The target is an acyltransferase from Saprospiraceae bacterium.

Target sequence: MVYSQGQLEIGRNFFANRFASIVAHERISIGDNVSIGQFTTVLDHDHAVQKRENSDDIYLEGYHTAPVEIGDNVWIGNHCMVVRGVRIGNNVVVGAHTLVHKDVPDNCLIMGVPYKIIKKI

Starting nanobody, numbered sequentially along the chain: QVQLQESGGGLVQAGGSLRLSCAASGYTSGIAFMGWYRQAPGKEREFVAAILRGDFTLYADSVKGRFTISRDNAKNTVYLQMNSLKPEDTAVYYCAADLGDDFEEEYWGQGTQVTVSS

The two are predicted to dock like this:
Amino acid sequence: MVYSQGQLEIGRNFFANRFASIVAHERISIGDNVSIGQFTTVLDHDHAVQKRENSDDIYLEGYHTAPVEIGDNVWIGNHCMVVRGVRIGNNVVVGAHTLVHKDVPDNCLIMGVPYKIIKKI
Amino acid sequence: QVQLQESGGGLVQAGGSLRLSCAASGYTSGIAFMGWYRQAPGKEREFVAAILRGDFTLYADSVKGRFTISRDNAKNTVYLQMNSLKPEDTAVYYCAADLGDDFEEEYWGQGTQVTVSS
């Protein structure tokens, strides 16, 4: 699924497998030669958590957004999450089941929750 | 267990070509990442090229446009076609494979020497 109320830019030779989700409320930019696996989600937002006056009840209204950037030659495996505000560099491999919670430098393989750099490529 | 066997190295003049082969045996159905690294004397091992599930390919900047990685799934073999070779391509070339979609297990070949004379 691809949904955008913000700006979504995607370069050449892009592939997203079944059940991948790219949801832009502000801006998501994706470079050339990017592949995204099944059930992987790329979001530039979170729901803003609100609290009712004089109550411990909470509710969701609005969004906190921060742009997501994905560079060129990036392979993202199945069941990954790329959170708002993350910049992924060029020539990056993201192993399955990875939480991409902060910026990823060029030329590496990452995996884990939260991600760690496993090796340079 | 996966075993990797490289072949195709040798001596070639600058501007020439070589094709390296890496044959995989054992539990090859689990391979998610297969490719090539190289190590020159006195230098750290560096990434050259790889092919992932879905035939997604990656290349080091220093070899883009000159080297091409490909795969023959029937033979469980990955090839590195090296064109326009330069003396700085001189190195031992190692085949590597990572098993699992999270790349949890890593296997290496013994290496094959490539020497490019000026």

All structures and binding outcomes here are computed predictions, not measurements.

## Positions 31 and 101

The first variant swaps I to Y at position 31 (CDR1) and D to M at position 101 (CDR3). Its predicted affinity seems far lower than the starting design's. No reliable pose emerges. Binder I31 has no steady contact to lose, while D101 hydrogen-bonds to target A96 through backbone atoms, which M also has, so the contacts leave the drop unexplained.

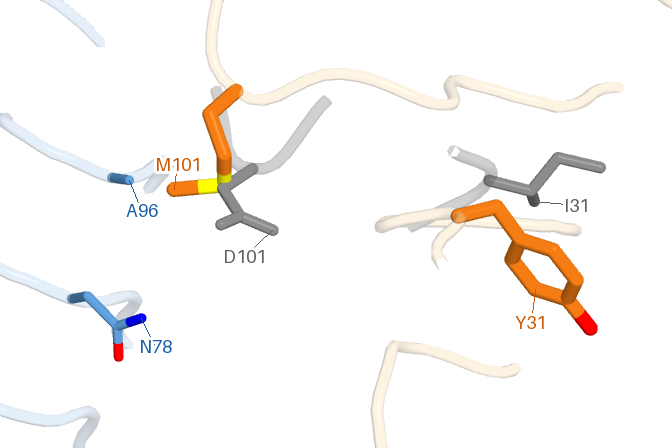
The swaps at 31 and 101 overlaid on the earlier pose near target N78 and A96, with old side chains gray, new ones orange and target residues blue. Only one of the repeated predictions is pictured each time, with dashes for its possible hydrogen bonds; a bond that most other predictions lack is treated as absent in the text.

## Positions 33 and 101

With F to L at position 33 (CDR1) and D to Y at position 101, predicted binding goes down. Binder F33 only grazes target K119, and D101 holds the backbone bond to A96. The variant's pose is uncertain, and neither swap can be singled out.

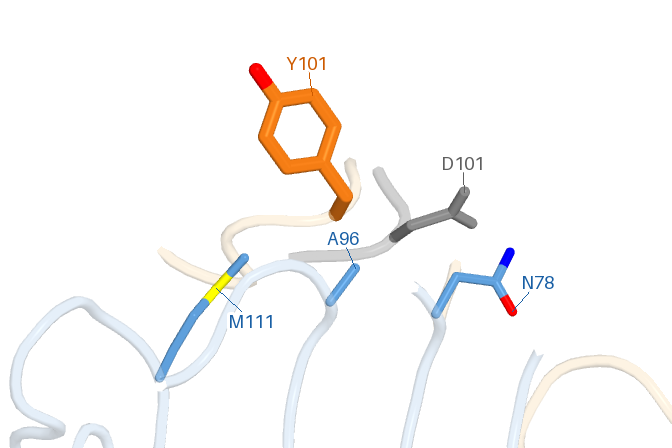
D to Y at position 101, near target N78, A96 and M111.

## Positions 98, 99 and 100

Predicted affinity for D to T at position 98, L to D at position 99 and G to L at position 100: improved. Binder L100 packs against target W75, V93 and L109, where G made no steady contact, and takes over the backbone bond to A96 from D101. It probably suits this greasy strand surface, although binder F103 loses W75 and V93. T98 trades a salt bridge with target K119 for a hydrogen bond, and position 99 stays unengaged. This becomes the current lead.

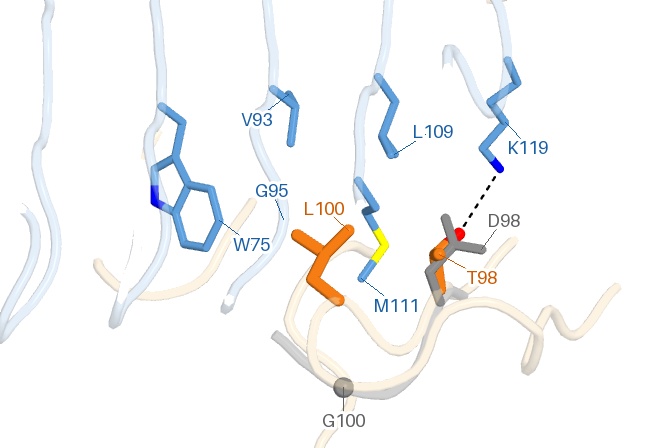
The swaps at 98 and 100, with the old binder overlaid on the new pose, near target W75, V93, L109 and K119.

## Positions 58 and 100

This variant has L to R at position 58 (CDR2) and L to Q at position 100. Its modelled affinity appears far below the current lead's, and no dependable pose is found. In the lead, L58 rests on target N73 and L100 covers the hydrophobic patch around W75. Polar replacements may be costly to bury there.

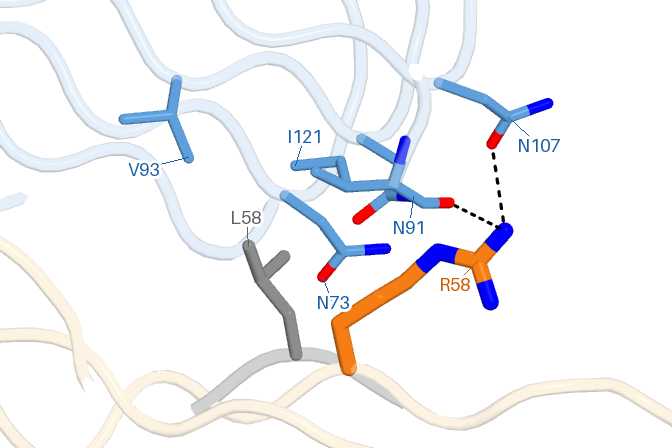
L to R at position 58, near target N73, N91, V93 and I121.

## Positions 99 and 104

With D to E at position 99 and E to A at position 104, expected binding falls sharply. The variant cannot be placed reliably. Neither binder position steadily touches the target in the lead, so contacts offer no explanation; an effect on CDR3's shape is possible.

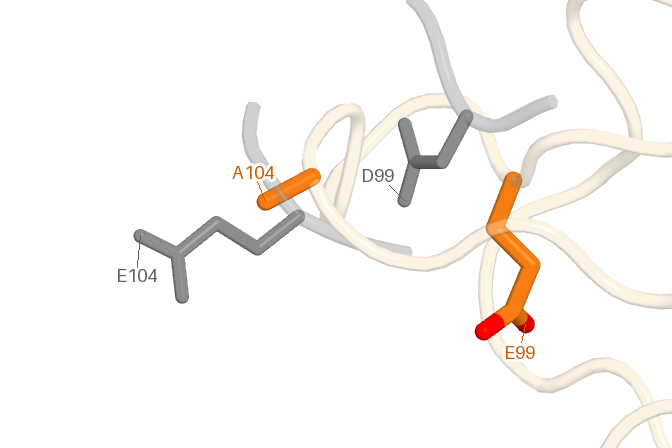
The swaps at 99 and 104 overlaid on the earlier pose, with no target residue close enough to draw.

## Positions 56, 101 and 103

Computed affinity for F to L at position 56, D to G at position 101 and F to Y at position 103: badly compromised. The pose is unresolved. In the lead, CDR2's F56 spreads across target N33 to S35 and N73 to W75, a span the smaller L may not cover. Binder D101 only brushes target A96 and M111, and F103 leans on M111.

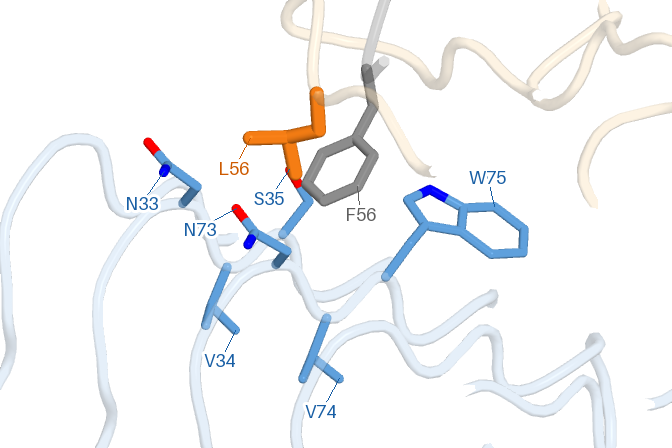
F to L at position 56, near target N33 to S35 and N73 to W75.

## Positions 100, 103 and 105

Next come L to D at position 100, F to M at position 103 and E to K at position 105. Predicted affinity looks far lower than the lead's, with no trustworthy pose. Putting a charge where L100 meets target W75, V93 and L109 is a plausible cause. The variant also gives up the ring that touches target M111, while binder E105 has no steady partner to lose.

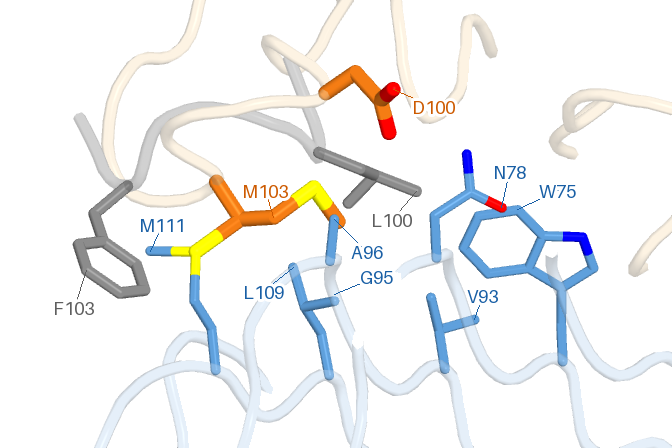
The swaps at 100 and 103, near target W75, V93, L109 and M111.

## Positions 53 and 100

With R to V at position 53 (CDR2) and L to E at position 100, modelled binding drops steeply. No convincing pose forms. Binder R53 bonds to target W75 through its backbone, which V could in principle do too. Suspicion falls more on E100, another charge aimed at the nonpolar patch.

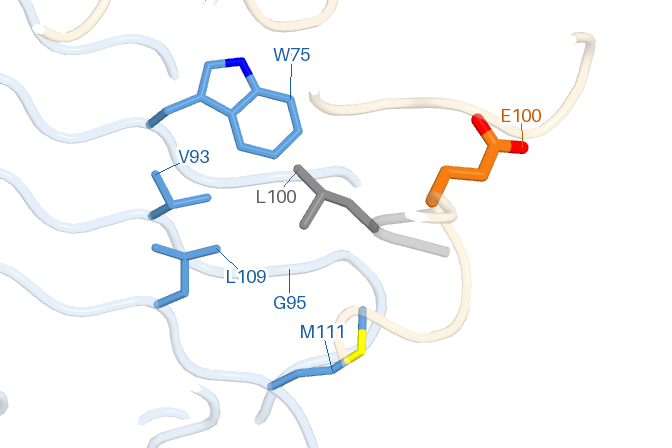
L to E at position 100, near target W75, V93 and L109.

## Positions 52, 58 and 100

Expected affinity for L to I at position 52, L to G at position 58 and L to F at position 100: severely compromised. The placement is uncertain. Binder L52 and L100 both pack on target W75 and V93, and their replacements stay hydrophobic, so shape may matter as well. G58 also removes the side chain that meets target N73.

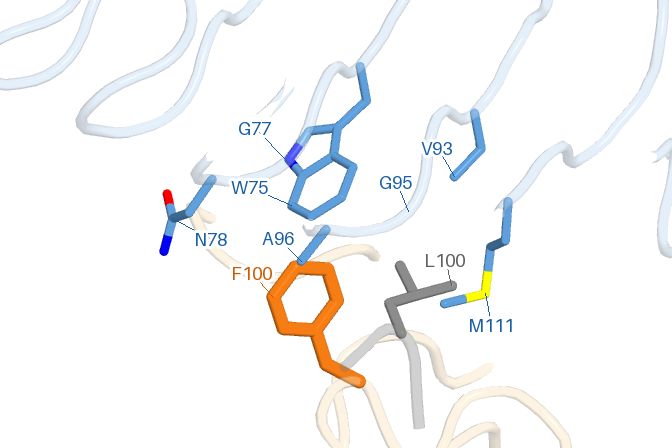
L to F at position 100 overlaid on the earlier pose, near target W75, V93 and A96.

## Positions 98 and 103

This variant carries T to F at position 98 and F to Y at position 103. Its predicted affinity appears higher than the lead's. F98 packs against target K119 instead of hydrogen-bonding to it, and framework Y37 joins in; lysine's long carbon chain can suit aromatic rings. Binder Y103 lets go of target M111 and L100 loses V93, so the gain probably arises around K119. Both swaps enter the lead.

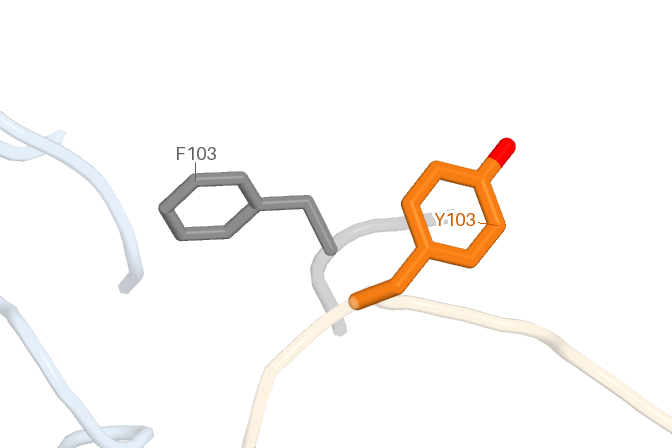
F to Y at position 103, with the old binder overlaid on the new pose and no target residue close enough to draw.

## Positions 31, 57 and 103

With I to Y at position 31, T to I at position 57 and Y to P at position 103, computed binding goes up. Unlike I31, Y31 reaches target W75 and loop residues G77, N78 and A96, hydrogen-bonding to N78 and its backbone. A ring with a hydroxyl seems suited to this partly polar edge, though the same swap sat in the unsuccessful first variant, in a different context.

P103 gains packing on target M111 and I118, L100 regains V93, and position 57 stays unengaged. The binder loses the contacts of Y37 with K119, R53's backbone with W75, and F56 with V34. All three swaps carry forward.

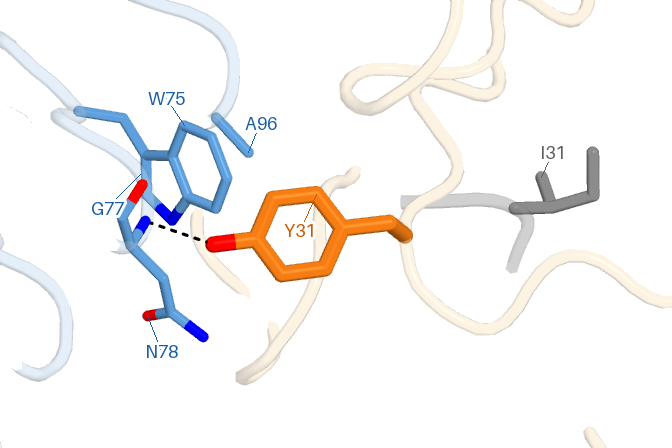
I to Y at position 31, near target W75, G77, N78 and A96.

## Positions 53 and 58

Predicted affinity for R to P at position 53 and L to F at position 58: improved. Where L58 met only target N73, F58 also covers W75, N91, V92, V93 and I121. P53 packs on W75 and makes a backbone hydrogen bond to it, whereas R53 had only skimmed W75 and N78. Fuller burial of W75 and V93, which binder F33 now reaches, may outweigh the losses: Y31 gives up G77 and its bond to the N78 side chain, and L100 leaves V93. This is the new lead.

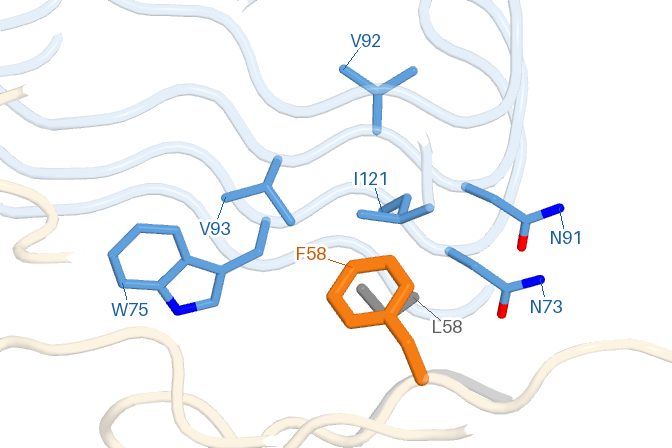
L to F at position 58, near target N73, W75, N91 to V93 and I121.

## Positions 58, 101 and 103

The swaps are F to I at position 58, D to M at position 101 and P to V at position 103. Modelled affinity seems about the same as the lead's. I58 only brushes much of the surface F58 covers, and M101 loses the lead's hydrogen bond to target H97. V103 packing on target M111 and I118, and L100 reaching G95, may compensate. The lead is retained.

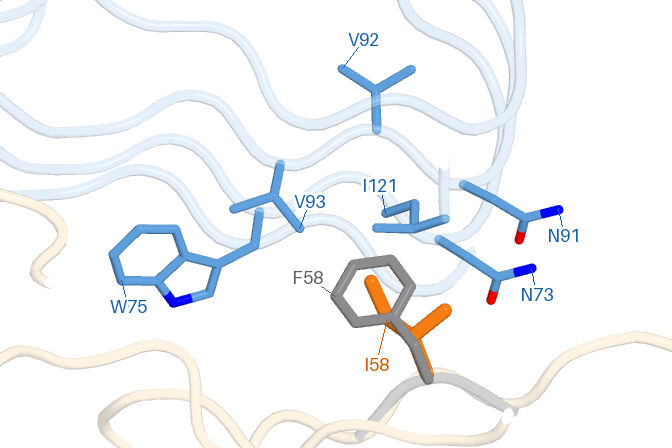
F to I at position 58, near target N73, W75, N91 to V93 and I121.

## Positions 31, 52 and 99

With Y to W at position 31, L to F at position 52 and D to S at position 99, predicted binding plunges. No credible pose remains. Binder Y31 and L52 both touch target W75, so enlarging them may crowd it. W31 also lacks the hydroxyl that may bond to target N78's backbone. Binder D99 only grazes target M111.

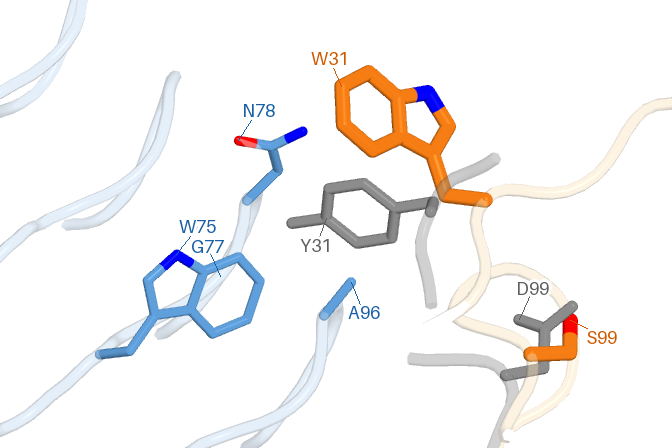
The swaps at 31 and 99 overlaid on the earlier pose, near target W75, G77, N78 and A96.

## Positions 33, 56 and 101

Computed affinity for F to L at position 33, F to L at position 56 and D to T at position 101: heavily compromised. L56 keeps only target W75 from F56's broad footprint, L33 loosens on target V93 and I121, and T101 loses the H97 bond. L100 gains G95, but the lost aromatic coverage probably dominates, since an earlier variant tolerates losing the H97 bond.

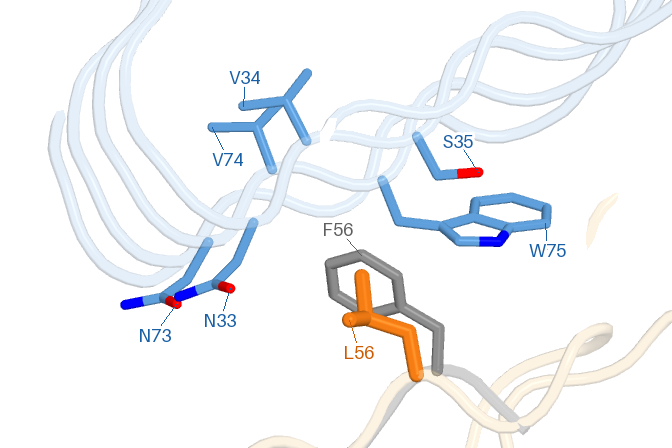
F to L at position 56, near target N33 to S35 and N73 to W75.

## Positions 31, 101 and 103

This variant has Y to G at position 31, D to Q at position 101 and P to T at position 103. Its expected affinity appears far lower than the lead's. G31 forfeits packing on target W75 and A96 and the bond to N78's backbone, probably the main cost. Q101 loses target H97, and T103 scarcely meets M111. Binder F33 shifts from V93 to L109, which F98 leaves.

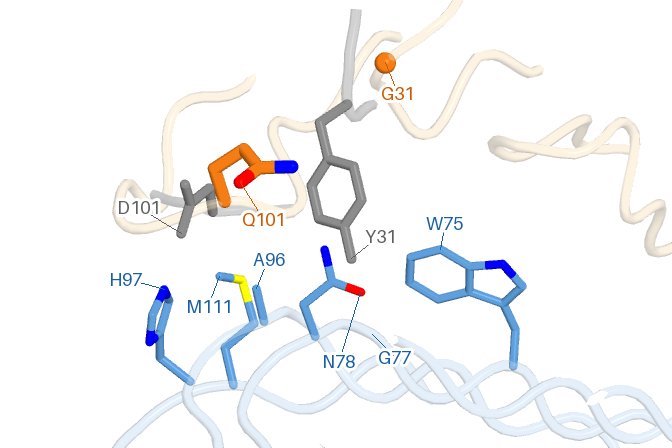
The swaps at 31 and 101, near target W75, N78, A96 and H97.

## Positions 31, 58 and 100

With Y to L at position 31, F to A at position 58 and L to F at position 100, predicted binding falls a long way. The pose is unreliable. All three binder positions touch target W75 in the lead. L31 has no hydroxyl, A58 is probably too small to span F58's patch, and F100 may be too bulky.

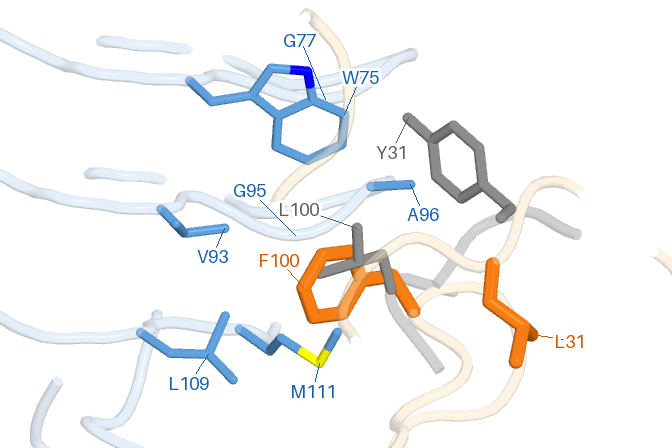
The swaps at 31 and 100, near target W75, G77, V93 and A96.

## What the predictions favor

The best design is the lead established by the swaps at 53 and 58. It has a confidently modelled interface and is predicted to bind far better than the start.

Final sequence: QVQLQESGGGLVQAGGSLRLSCAASGYTSGYAFMGWYRQAPGKEREFVAAILPGDFIFYADSVKGRFTISRDNAKNTVYLQMNSLKPEDTAVYYCAAFDLDDPEEEYWGQGTQVTVSS

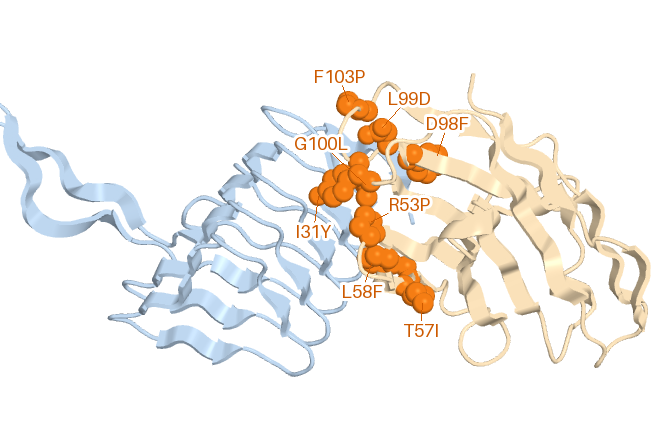
The final complex, with the target pale blue, the binder pale orange and side chains that differ from the start as orange spheres.

The predictions favor surrounding target W75 and neighboring V93 with fitted hydrophobic side chains: binder L52, P53, F56, F58 and L100, helped by F33 and framework F47 at target I121. Position 58 can take I in one combination. Y suits position 31, where it both packs and bonds to target N78's backbone, and L100's backbone bonds to A96.

Toward the target's C-terminus, binder F98 packs on L109 and K119, E106 forms a salt bridge with K119, and Y37 bonds to K120's backbone. A compact nonpolar P or V at 103 suits target M111. Binder D101's bond to H97 appears dispensable.

Every variant combines swaps, so individual preferences remain inferences. The predictions argue against polar, charged or aromatic residues at 100, L at 33 or 56, G, A or R at 58, and G, L or W at 31.